# Substitutions in an antibody Fv against a DUF1330 domain-containing protein

The starting design is an antibody Fv modelled against a DUF1330 domain-containing protein from Pseudomonadota, where it sits across a charged helix and the strand that follows.

Target sequence: MVAYWIAALSADDMKPLEDYAKQARVAVDKYGGRSLSRLGRFKLLEGEFIGDKMAVIEFDSMEQAVACYNSPEYQKAKALRDGKTEGLFFVVEETD

Starting design: VH: EVQLVQSGAEVKKPGSSVKVSCKASGGTLSNYTVSWVRQAPGQGLEWMGGINNFAGATNYAQKFQGRVTITADESTSTAYMELSSLRSEDTAVYYCARPNTFDDPQRMDSWGQGTLVTVSS VL: NFMLTQPHSVSESPGKTVTISCTRSSGSFQSDFVYWYQQRPGSAPTTVIYRDDKRPSGVPDRFSGSIDSSSNSASLTISGLKTEDEADYYCQSYGGTFRGTVFGGGTKLTVL

The two are predicted to dock like this:
Amino acid sequence: MVAYWIAALSADDMKPLEDYAKQARVAVDKYGGRSLSRLGRFKLLEGEFIGDKMAVIEFDSMEQAVACYNSPEYQKAKALRDGKTEGLFFVVEETD
Amino acid sequence: EVQLVQSGAEVKKPGSSVKVSCKASGGTLSNYTVSWVRQAPGQGLEWMGGINNFAGATNYAQKFQGRVTITADESTSTAYMELSSLRSEDTAVYYCARPNTFDDPQRMDSWGQGTLVTVSS
Amino acid sequence: NFMLTQPHSVSESPGKTVTISCTRSSGSFQSDFVYWYQQRPGSAPTTVIYRDDKRPSGVPDRFSGSIDSSSNSASLTISGLKTEDEADYYCQSYGGTFRGTVFGGGTKLTVL
């Protein structure tokens, strides 16, 4: 089943977030991810949520999306935003 | 350091197909992206597509969608590019390319020697 | 679905510095890496810059790469020009699965 890697991130300084996103593309590309939105504008319609930039990436499976997140390539990119961003990361599986 | 050895030059008639091979020597194609890039006489480089052997996925330039098929046989360390419905403007040198490392699949470091495909009647 | 635009040709004297530009039509070089290739006549391309500003082993440090976010452009700079630098130069960028990989039209460098 196709799965969606969804991240909503905020940062005081966009430079670390941009550097992270650019480097993370290497891991996403290796693991066959298809970016549907990348640092796209985010509009909260109701509720409480921390994040002002969003990534939505489609993978062939949940296992592949999680493998990408845990990969050395992704973790190297993630280090560029360590201590500089807040937000939420999760993977959701497509339903029939 | 991997060497990519391509099949020999071909002369084709319009409407036919060509299949170019790209064999790795001194290395592998397993887990590497292999890209296909062509260059018409006196023209620039044009990306056609590629195969991500790690993820098992292909990606084709929109211009070639429906005419190009890219495959790989990991047991022989050989990638293939097949272009169908050939026209005279498909006359070009066709290159395969591979990155030298796993961590940058879009980098094209090792290039094959090129395969001239001539389309004429 | 984006274009990379390069000047068709540039020329400069030995020992001088030349800059070759690469302007991206949509998307951003803040978001996507640029790669630079050198091609001599009759030969396959070789990498001179990867991931914006990095040199492969064996490429002289007189080759450098940079990004200008305000103009959405990348630049290859070659200082201390030598006659062997005379070649065609291509920029390349990847815009994601749907947009794919794009090469610039190429720039012929003449060293006079």

Residues are numbered sequentially along each chain. Light-chain Asp32 forms salt bridges with target Arg25 and Arg38, and light-chain Asp52 with target Lys22. Light-chain Phe33 and Tyr94 rest against the helix, while light-chain Thr97 and Phe98 meet target Arg34 on the strand. Heavy-chain Asn52, Phe54, Ala55 and Pro105 gather around the helix's end, at target Asp29 to Tyr31.

All structures and outcomes here come from computational prediction, and none from experiment. Each step modifies the parent sequence, meaning the best design so far, and is judged against it.

1. Heavy-chain A55M is computed to be strongly unfavorable. Ala55, in CDR-H2, lies against target Tyr31, and with methionine the antibody can no longer be placed reliably on the target. The longer side chain may lack room there.

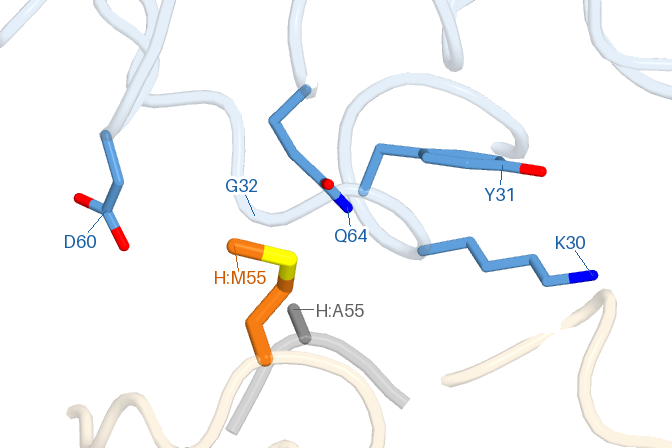
Heavy-chain A55M near target Lys30, Tyr31 and Gln64, with the old side chain gray, the new one orange and target residues blue. The close-ups each come from a single predicted structure, whose polar contacts are dashed; only those that persist from model to model count as bonds in the text.

2. Light-chain S31V, R51S and G95R give a large predicted loss. The original residues only graze the target: Ser31 at Lys22 and Arg38, Arg51 at Gln23, and Gly95 at Arg25. The variant has no dependable bound structure. An arginine beside target Arg25 could bring crowding and repulsion, but its effect is not isolated.

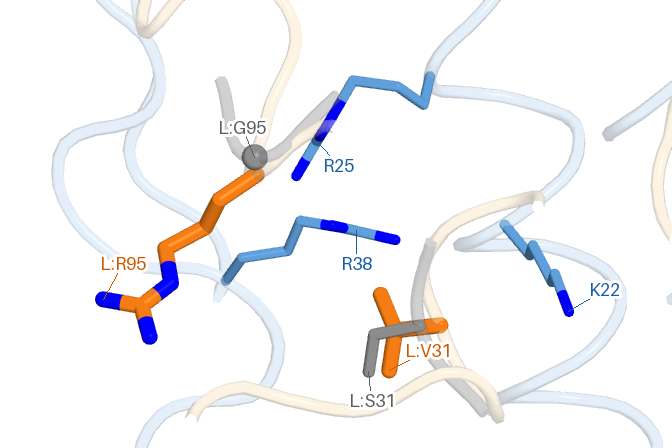
Light-chain S31V and G95R, overlaid on the parent pose, near target Lys22, Arg25 and Arg38.

3. With light-chain S31L, predicted affinity increases. Where serine brushed the surface, this CDR-L1 leucine packs against target Glu18 and makes a backbone hydrogen bond to target Arg38. Light-chain Phe33 also gains contact with target Val26. The larger nonpolar side chain probably fills space and helps seat the loop. S31L joins the parent sequence.

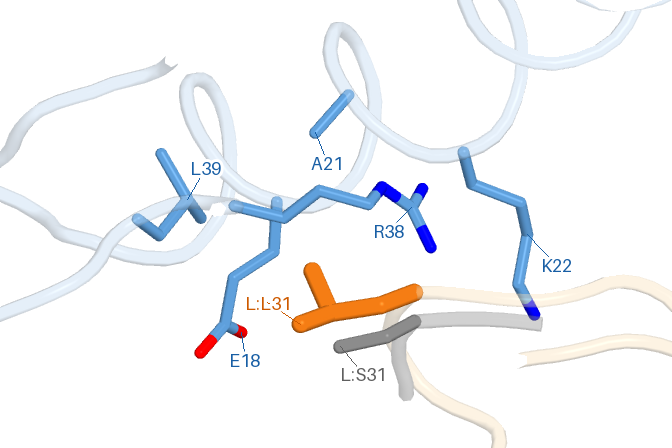
Light-chain S31L among target Glu18, Ala21, Lys22, Arg38 and Leu39.

4. Heavy-chain F54E is expected to hurt badly. Phe54, in CDR-H2, covers target Lys30 and Tyr31, and the glutamate variant finds no convincing placement. Although glutamate could pair with lysine, this patch seems to favor a broad nonpolar face over an opposite charge.

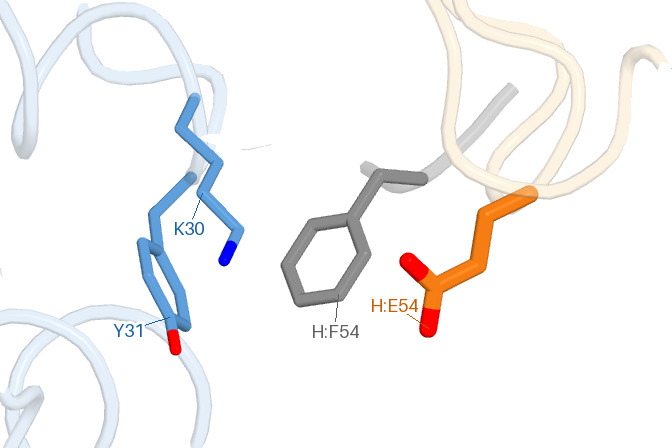
Heavy-chain F54E, overlaid on the parent pose, beside target Lys30 and Tyr31.

5. Predicted affinity decreases sharply with light-chain D52S, Y94E and F98W. Serine cannot keep the salt bridge to target Lys22, glutamate replaces a ring resting on target Arg25, and tryptophan adds bulk at target Arg34 and Leu36. The resulting complex is uncertain, and any of the three could be responsible.

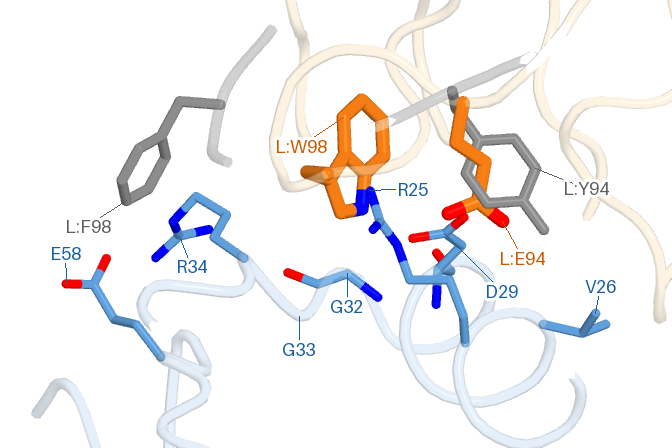
Light-chain F98W and Y94E, overlaid on the parent pose, near target Arg25, Asp29 and Arg34.

6. Heavy-chain F54I with light-chain D32A and T97M is computed to be very unfavorable. The substitutions remove the ring over target Lys30 and Tyr31, the charge pairing with target Arg25 and Arg38, and the threonine against target Arg34 and Leu36. No reliable pose remains. Losing the salt bridges is a plausible cause, though not a proven one.

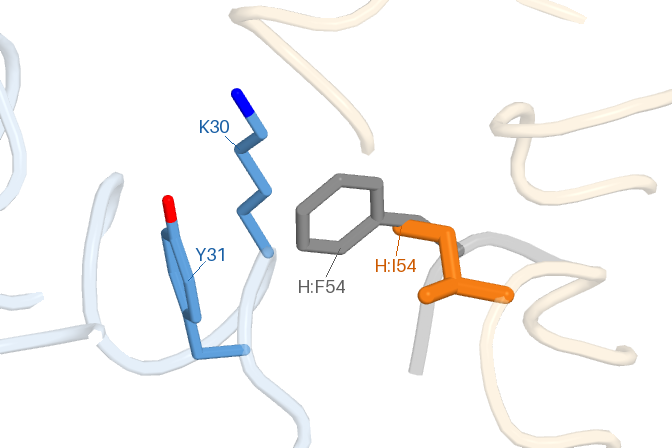
Heavy-chain F54I, overlaid on the parent pose, beside target Lys30 and Tyr31.

7. Heavy-chain F102E with light-chain T97R and F98L yields a predicted gain. In CDR-H3, Glu102 only skims target Lys30, as phenylalanine did. In CDR-L3, Arg97 keeps the contact with target Arg34 but not Leu36, and Leu98 has no consistent partner. These contacts do not explain the gain, although glutamate may suit the nearby positive charge. All three substitutions enter the parent sequence.

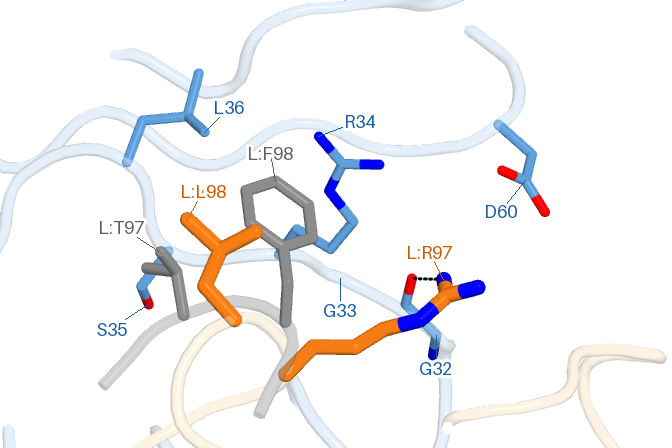
Light-chain T97R and F98L near target Arg34 and Leu36, with the earlier binder overlaid on the new pose.

8. Light-chain R51S, D52Q and R97H are expected to hurt. Ser51 removes a positive charge near target Lys76, and His97 still meets target Arg34. However, Gln52 gives up the salt bridge to target Lys22, and light-chain Phe33 loses target Gln23. The missing charge pair may outweigh any benefit, including a backbone hydrogen bond gained between light-chain Tyr94 and target Arg25.

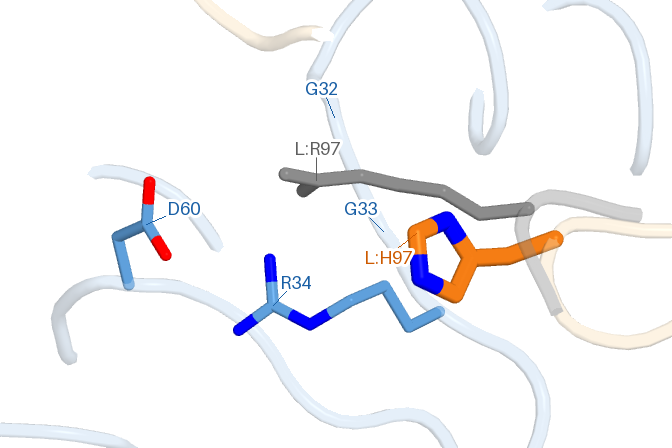
Light-chain R97H near target Gly32, Gly33, Arg34 and Asp60.

9. A large predicted loss follows heavy-chain D103G with light-chain Y94F and R97Y. In the parent, heavy-chain Asp103 touches target Glu73, light-chain Tyr94 hydrogen-bonds to target Asp29, and light-chain Arg97 lies along target Arg34. The variant's placement is unresolved. Phenylalanine lacks tyrosine's hydroxyl and glycine may loosen CDR-H3, but this step cannot assign blame.

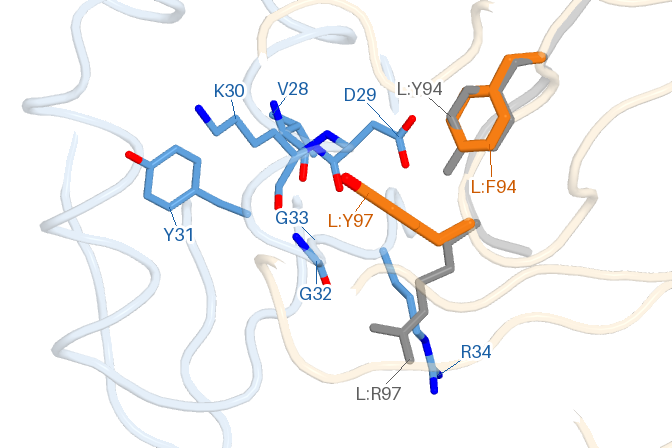
Light-chain R97Y and Y94F, overlaid on the parent pose, near target Asp29 and Arg34.

10. Heavy-chain P105G with light-chain F33E and Y94N is computed to be highly unfavorable. Gly105 loses proline's contacts with target Asp29 and Lys30. Glu33 keeps target Lys22 but releases Gln23 and Val26, while Asn94 loses target Asp29 and hardly reaches Arg25. Packing thins along the helix, and a new salt bridge from heavy-chain Glu102 to target Lys30 apparently cannot compensate.

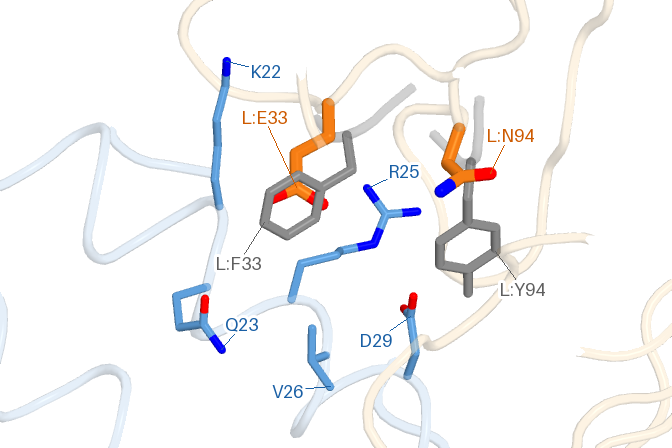
Light-chain F33E and Y94N with target Lys22, Gln23, Arg25, Val26 and Asp29.

11. With heavy-chain D103T alone, predicted affinity decreases greatly. Asp103 sits against target Glu73, whereas the threonine variant has no trustworthy pose. Contact between two acids does not explain this preference. Aspartate may instead support the shape of CDR-H3 or complement the target's nearby lysines.

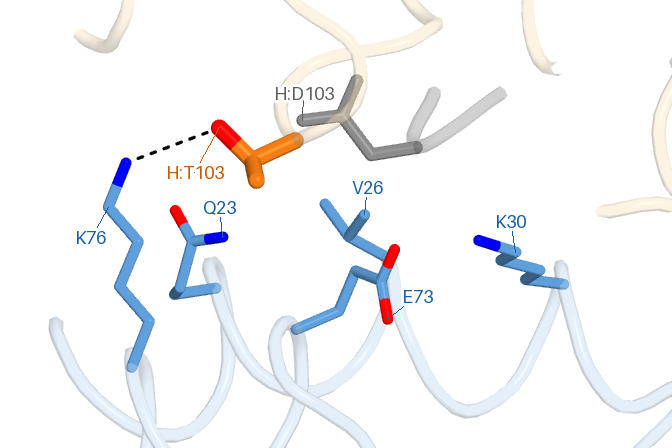
Heavy-chain D103T near target Val26, Lys30, Glu73 and Lys76.

12. Light-chain F33Q brings a large predicted loss. Phenylalanine spans target Lys22, Gln23 and Val26, while glutamine holds only Lys22, adding a hydrogen bond to its backbone. Light-chain Leu31 also loses target Glu18. A new polar bond seems a poor exchange for a ring covering the helix.

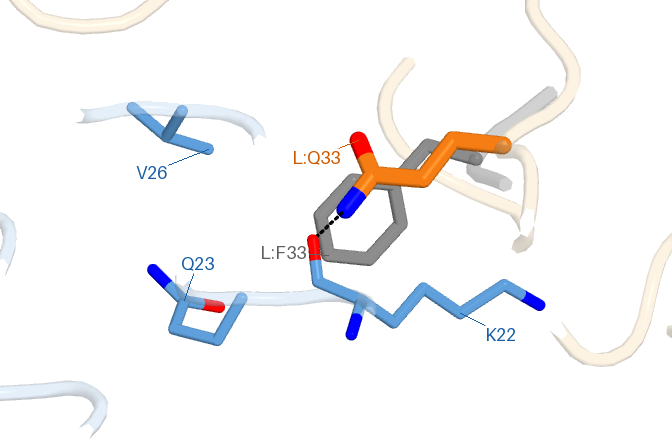
Light-chain F33Q beside target Lys22, Gln23 and Val26.

13. Heavy-chain E102Y is expected to hurt considerably. Either residue makes only glancing contact with target Lys30, so direct contacts explain little. Among the shifts elsewhere, heavy-chain Gln106 loses its hydrogen bond to target Asp29, and light-chain Phe33 loses target Gln23. The ring may disturb CDR-H3, or the negative charge may be useful at a distance.

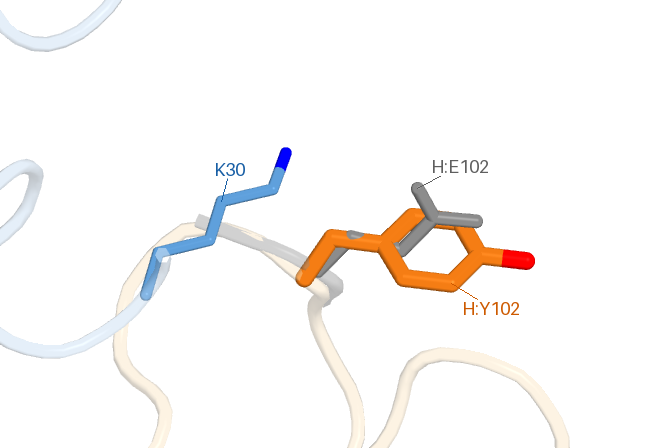
Heavy-chain E102Y near target Lys30.

14. Light-chain R97Y is computed to be favorable. Both side chains lie against target Arg34, but tyrosine offers a neutral aromatic face, which plausibly suits arginine better than another positive charge does. R97Y is carried into the parent sequence. It was also part of step 9, which shows how a combination can hide a useful substitution.

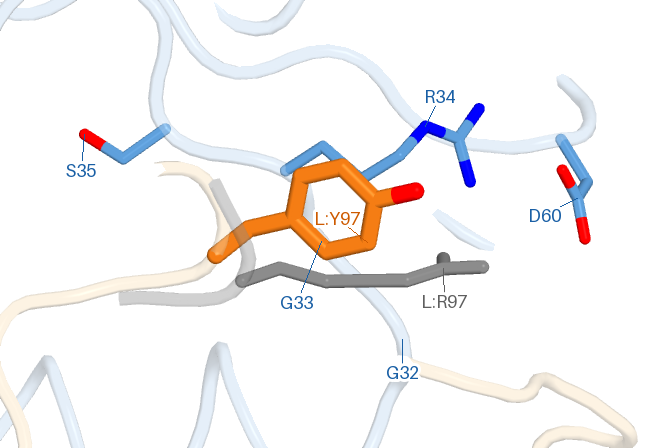
Light-chain R97Y near target Gly33, Arg34, Ser35 and Asp60.

15. Predicted affinity decreases steeply with light-chain D32Y. Asp32 bridges target Arg25 and Arg38, and with tyrosine no well-defined complex emerges. Unlike the site at target Arg34, this pair of arginines appears to need a compact negative partner.

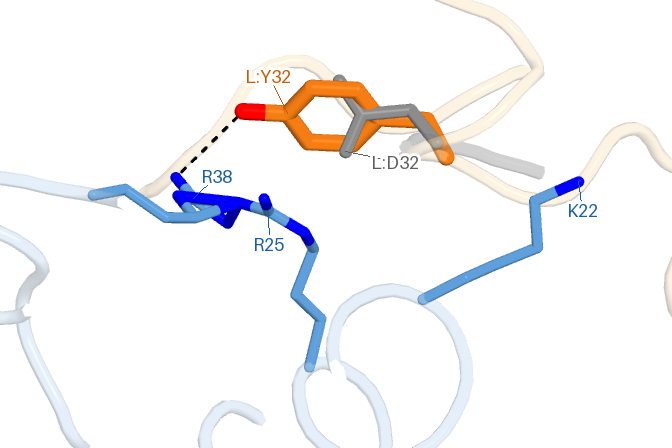
Light-chain D32Y among target Lys22, Arg25 and Arg38.

16. Heavy-chain E102Y, now in the parent sequence carrying light-chain Tyr97, again gives a large predicted loss. Glu102 still scarcely reaches target Lys30, yet this time the variant cannot be positioned with confidence. The preference for glutamate holds in both backgrounds, without a direct contact to account for it.

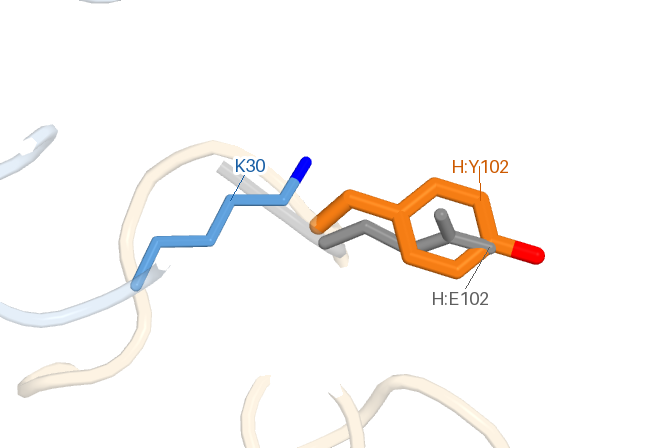
Heavy-chain E102Y, overlaid on the parent pose, near target Lys30.

The best design overall comes from step 14 and is predicted to be far better than the start. It carries heavy-chain F102E and light-chain S31L, T97Y and F98L.

Final design: VH: EVQLVQSGAEVKKPGSSVKVSCKASGGTLSNYTVSWVRQAPGQGLEWMGGINNFAGATNYAQKFQGRVTITADESTSTAYMELSSLRSEDTAVYYCARPNTEDDPQRMDSWGQGTLVTVSS VL: NFMLTQPHSVSESPGKTVTISCTRSSGSFQLDFVYWYQQRPGSAPTTVIYRDDKRPSGVPDRFSGSIDSSSNSASLTISGLKTEDEADYYCQSYGGYLRGTVFGGGTKLTVL

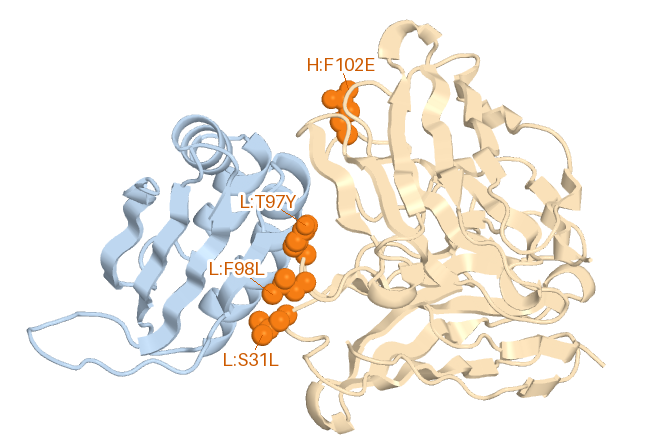
The final complex, with the target pale blue, the binder pale orange and side chains that differ from the start as orange spheres.

Against this target, the predictions favor acidic side chains facing the basic residues, with nonpolar packing around them. In the light chain, that means Asp32 for target Arg25 and Arg38, Leu31 against target Glu18 and Leu39, Phe33 across the helix, and Tyr97 on target Arg34. Light-chain Asp52 at target Lys22 and light-chain Tyr94 at target Arg25 and Asp29 also look worth keeping, though both are changed only in combinations.

In the heavy chain, the predictions favor aromatic Phe54 and small Ala55 at target Tyr31, along with acidic Glu102 and Asp103. Heavy-chain Asn52, Pro105 and Gln106 complete the modelled contacts around target Asp29. The changes they disfavor are neutralizing these acids, trading the rings on the helix for polar side chains, and adding bulk at heavy-chain position 55.